Biochemist: A tryptophan stands out in one loop of this site, on a GCN5-related N-acetyltransferase from Intrasporangiaceae.

The target sequence is: MIELVRPTSLLADQWWELVDEFGTAAIHGSAYRPDDRADLERPGGLEAWVDLLASYEVDGSDLPEGWVPASYRWVIDDERLVGTITVRHRLTAALLVVGGHIGYAVRPSARRRGVATAALRQALGIAARFGVDPALVTCEDDNLASARTILAAGGVLEDVRGTSRRYWVPTAPRAGFHP

The starting 72-residue minibinder is: MPNVEDLTDEEIDERFAELQRRLQDLIDGQPGAGDRALREGVRAAIEAHPAELEAVLEEYLAFEAAVEELRQ

Structural biologist: That tryptophan is the target's W67, which meets the binder's Q30 and H49. Every structure and binding effect here is computed, not measured.

Biochemist: Is predicted binding preserved, improved or reduced following E64T in the binder's second helix?

Structural biologist: Reduced. E64 forms a salt bridge with target R161, and threonine is shorter and uncharged. Losing that pair is a plausible cause, though the variant has no reliable pose to inspect.

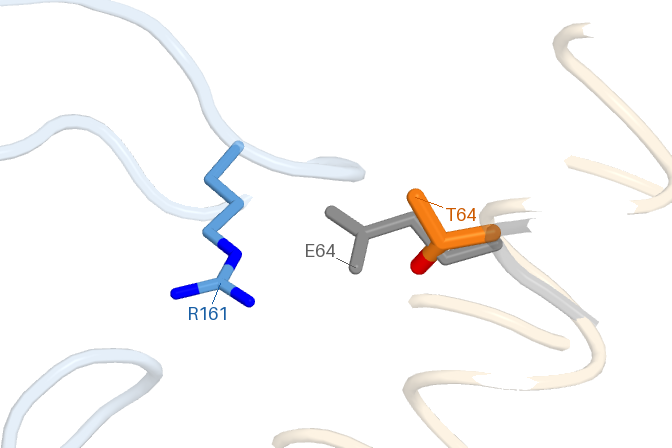
E64T near target R161, with the old side chain gray, the new one orange and the target blue. Dashes in these pictures mark polar contacts in a single prediction; the text counts only contacts that most of the models share.

Biochemist: Does Q30V with P31I, in the first helix, improve binding or is it a liability?

Structural biologist: It's a predicted liability. Q30 rests against target W67, while P31 has no steady partner. Two beta-branched residues may suit the helix poorly, but the pose is uncertain and their effects can't be separated.

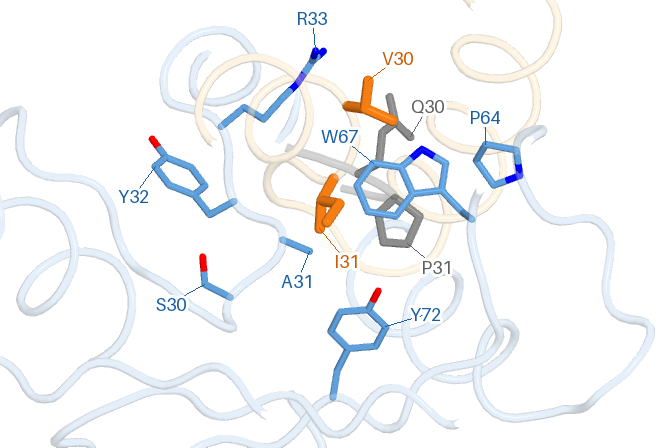
Q30V and P31I on the earlier pose, near target A31, P64 and W67.

Biochemist: Would the binder bind better or worse after Q20R and Q30R?

Structural biologist: Worse, the prediction says, with no dependable pose. Binder Q20 lies against target V98, T163 and S164 and hydrogen-bonds to E140 and T163. Arginine may be too long for that network, although the change beside target W67 could matter too.

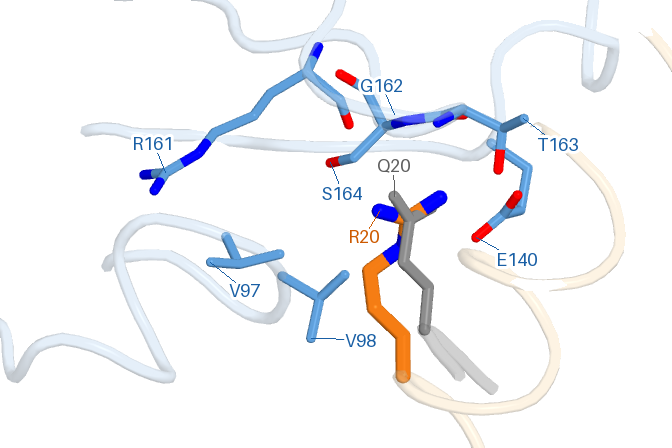
Q20R on the earlier pose, near target V98, E140 and T163.

Biochemist: Does P50I in the second helix preserve, improve or reduce binding?

Structural biologist: It should reduce it. The proline touches target E65, and a larger hydrophobic group may be a poor neighbor for that acid. Without a trustworthy pose, that remains a guess.

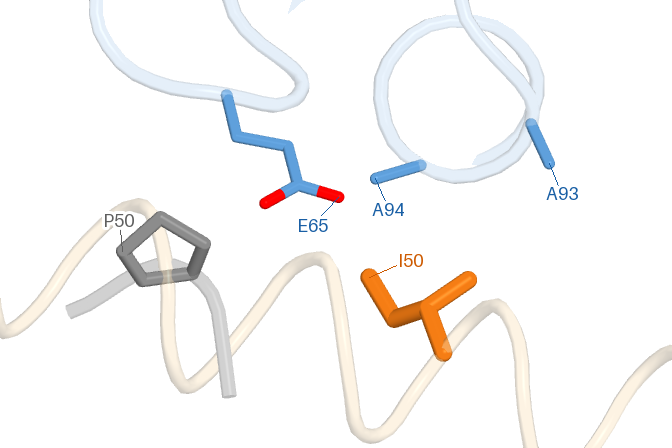
P50I on the earlier pose, near target E65, A93 and A94.

Biochemist: Is D28H with L57V a help or a liability?

Structural biologist: A liability, as modelled. Binder D28 hydrogen-bonds to target H28 and pairs with R88, while binder L57 covers target A93 and A94. Histidine gives up the negative charge and valine has less reach. Either could matter, and again no clear pose emerges.

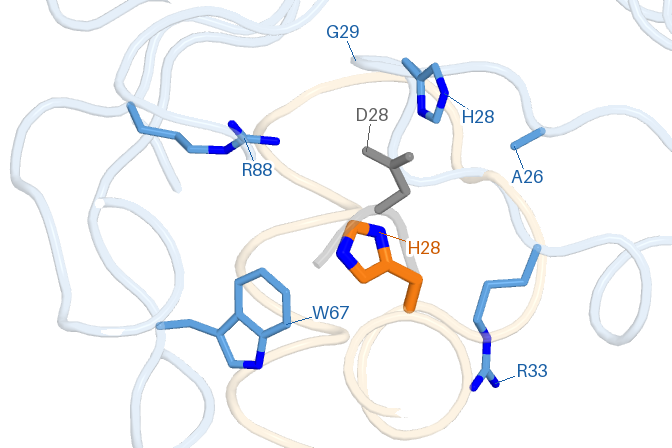
D28H on the earlier pose, near target H28 and R88.

Biochemist: Better or worse after A33R in the first helix?

Structural biologist: Neither, predicted binding is similar. The alanine only grazes target D36 and W49, and the arginine merely brushes L52, gaining no salt bridge. The starting design stays the best so far.

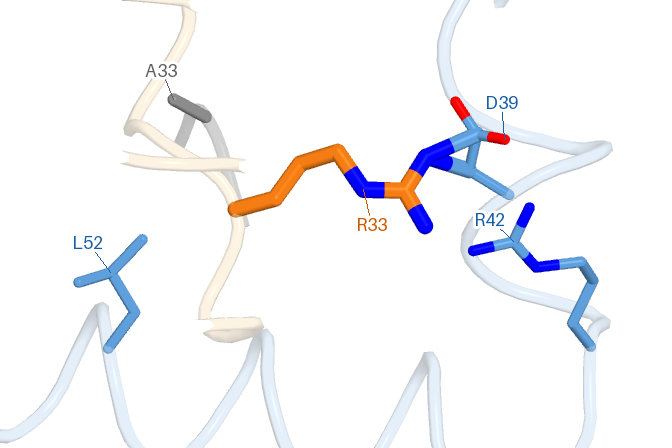
A33R near target D39, R42 and L52.

Biochemist: Is binding preserved, improved or reduced following I27V?

Structural biologist: Preserved, in the prediction. Isoleucine spans the target's hydrophobic A94, L95 and V98, whereas valine keeps only L95. Binder Q24 picks up target V98, which may compensate. The mutation isn't carried forward.

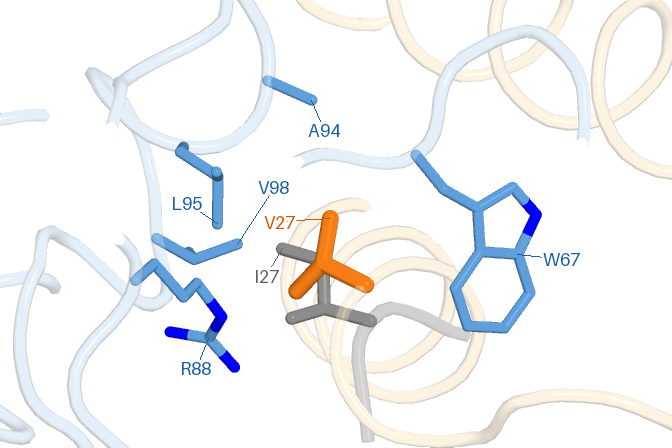
I27V near target A94, L95 and V98.

Biochemist: Does V42S, in the loop between the binder's helices, help or hurt?

Structural biologist: It greatly improves predicted binding, making this the best design so far. Neither residue holds a target contact, so contacts don't explain it. A small polar side chain may suit the turn better and help position the helices.

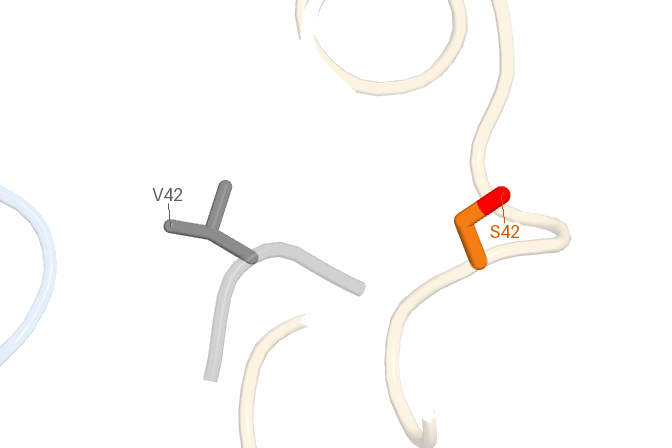
V42S, with no target residue close enough to draw.

Biochemist: Would that design bind better or worse after G34A and L38R in the first helix?

Structural biologist: Better, by prediction, and both are kept. G34 only skims target D36, D39 and L40, whereas A34 sits against P64. L38 brushes target A48, and R38 brushes L52 and D62. The pose shifts, bringing binder P31 onto target A31 and L53, and binder D35 onto L52, while Q30 loses a hydrogen bond to target Y72. Alanine may steady the helix, but neither mutation can take sole credit.

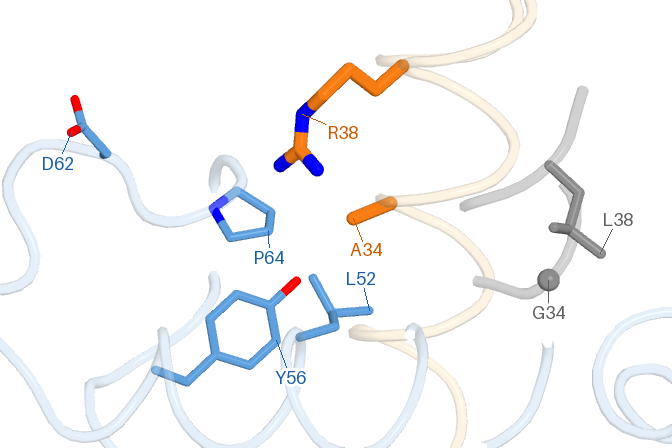
G34A and L38R near target L52, Y56, D62 and P64.

Biochemist: Is binding preserved, improved or reduced following A34G and S42I?

Structural biologist: Sharply reduced, as computed. Glycine loses the contact with target P64, and the binder also loses those with L52 and L53 and the salt bridge from its R36 to target D36. I42 finds no steady partner. A branched hydrophobic residue may again disfavor the turn, though the flexible glycine could be responsible too.

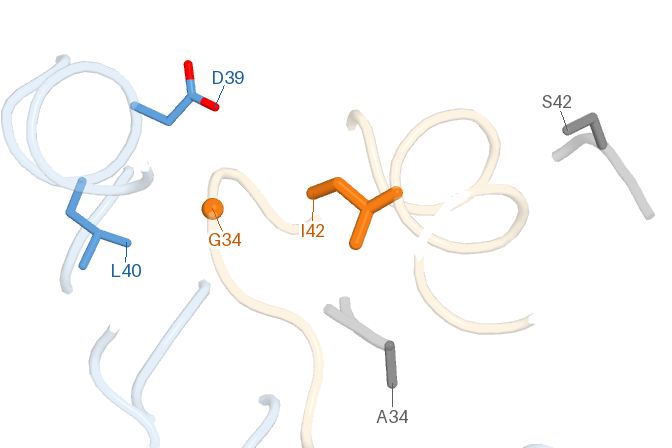
A34G and S42I near target D39 and L40.

Biochemist: Does Q30L with R39W improve on the best design so far, or is it a liability?

Structural biologist: It's a large predicted liability. L30 keeps target W67 and adds Y56 and a backbone hydrogen bond to target A31. But binder R39's salt bridge with target D39 becomes mere packing, even as its repulsion from target R42 disappears. The pose moves, and binder P31 loses target A31, L53 and Y56. Those losses may outweigh the gains.

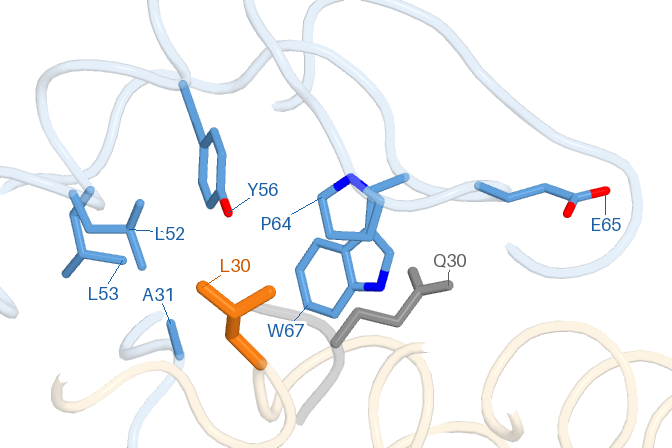
Q30L near target A31, Y56 and W67.

Biochemist: Better or worse after F16V and Q24M in the first helix?

Structural biologist: Neither, it should be similar, so they aren't kept. Valine touches target G162 as phenylalanine does. Q24 contacts target H28 and hydrogen-bonds to the G99 backbone, whereas methionine lies against V98 and G99. Hydrophobic contact may make up for the lost bond.

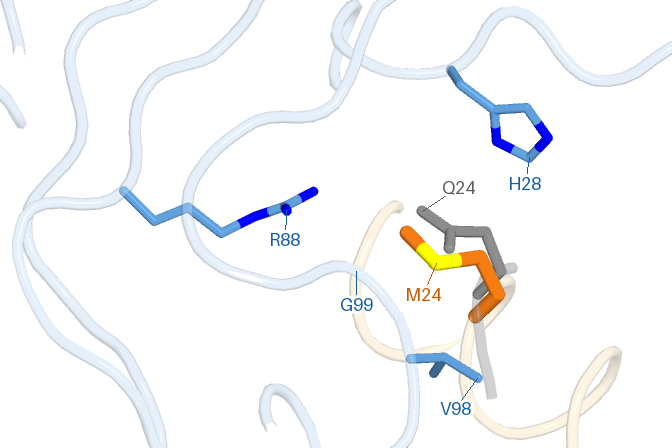
Q24M near target H28, V98 and G99.

Biochemist: Do P31A and P50Q preserve, improve or reduce binding?

Structural biologist: They improve predicted binding, giving a new best design so far. The binder's residue 31 trades target A31, L53 and Y56 for W49. P50 hardly reaches target E65, but Q50 hydrogen-bonds to W67, which isoleucine's side chain could not do. Removing prolines may also regularize the helices, though the mutations aren't tested separately.

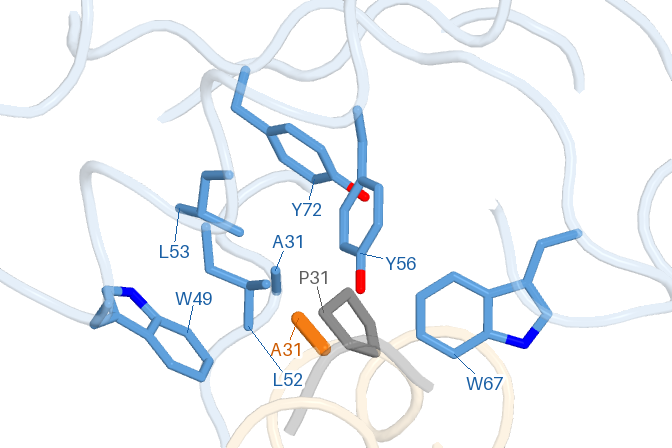
P31A near target A31, W49, L53 and Y56.

Biochemist: Is G32S with I46F a help or a liability?

Structural biologist: A predicted liability, despite new contacts. G32 only grazes target D36 and W49, while serine hydrogen-bonds to D36. Phenylalanine keeps isoleucine's contact with target P64 and adds W67. However, binder Q20 loses target V97, G162 and the R161 backbone, so local gains may cost fit elsewhere.

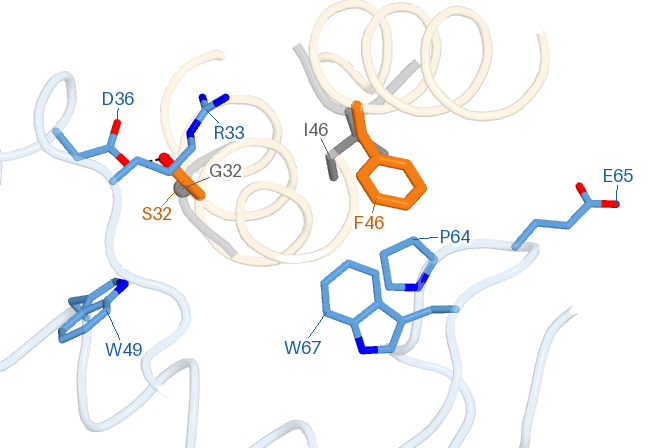
G32S and I46F near target D36, P64 and W67.

Biochemist: Would the binder bind better or worse after D25E?

Structural biologist: Neither, the prediction is about the same. Binder D25 makes a salt bridge and a backbone hydrogen bond with target R33, which the longer glutamate scarcely touches. The contacts don't explain why that costs so little. Aspartate stays.

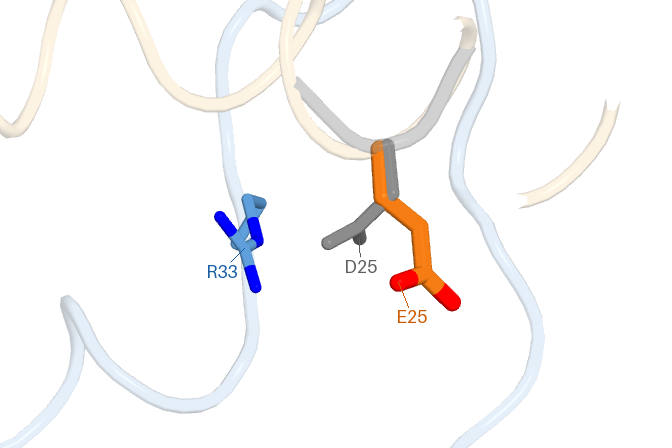
D25E near target R33.

Biochemist: Which design is best overall?

Structural biologist: The one carrying P31A, G34A, L38R, V42S and P50Q. It has a confidently modelled interface and is predicted to bind far better than the start.

Its sequence is: MPNVEDLTDEEIDERFAELQRRLQDLIDGQAGAADRARREGSRAAIEAHQAELEAVLEEYLAFEAAVEELRQ

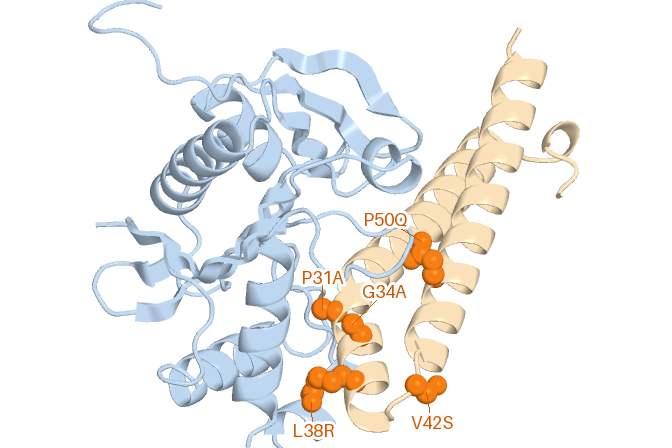
The final complex, with the target pale blue, the binder pale orange and the changed side chains as orange spheres.

Biochemist: So what does this target want from a binder?

Structural biologist: The predictions favor hydrophobic side chains at binder positions 23, 27, 57 and 60, covering the target's A93 to V98 patch. Target W67 is met by the binder's Q30, A34 and hydrogen-bonding Q50, with I46 on nearby P64 and alanine at 31 on W49. Binder Q20 supplies hydrogen bonds to target R161 and T163. Charges pair up around these: binder E64 with target R161, binder D25 with target R33, and binder R36 and R39 with target D36 and D39. Away from the interface, the binder's loop does best with serine at 42.

The predictions argue against threonine at 64, isoleucine at 50 and branched hydrophobic residues at 42. Replacing Q20, D28, Q30 or R39 also looks risky, though that evidence comes only from paired mutations. Extra local contacts are no guarantee of better predicted binding when others are lost elsewhere.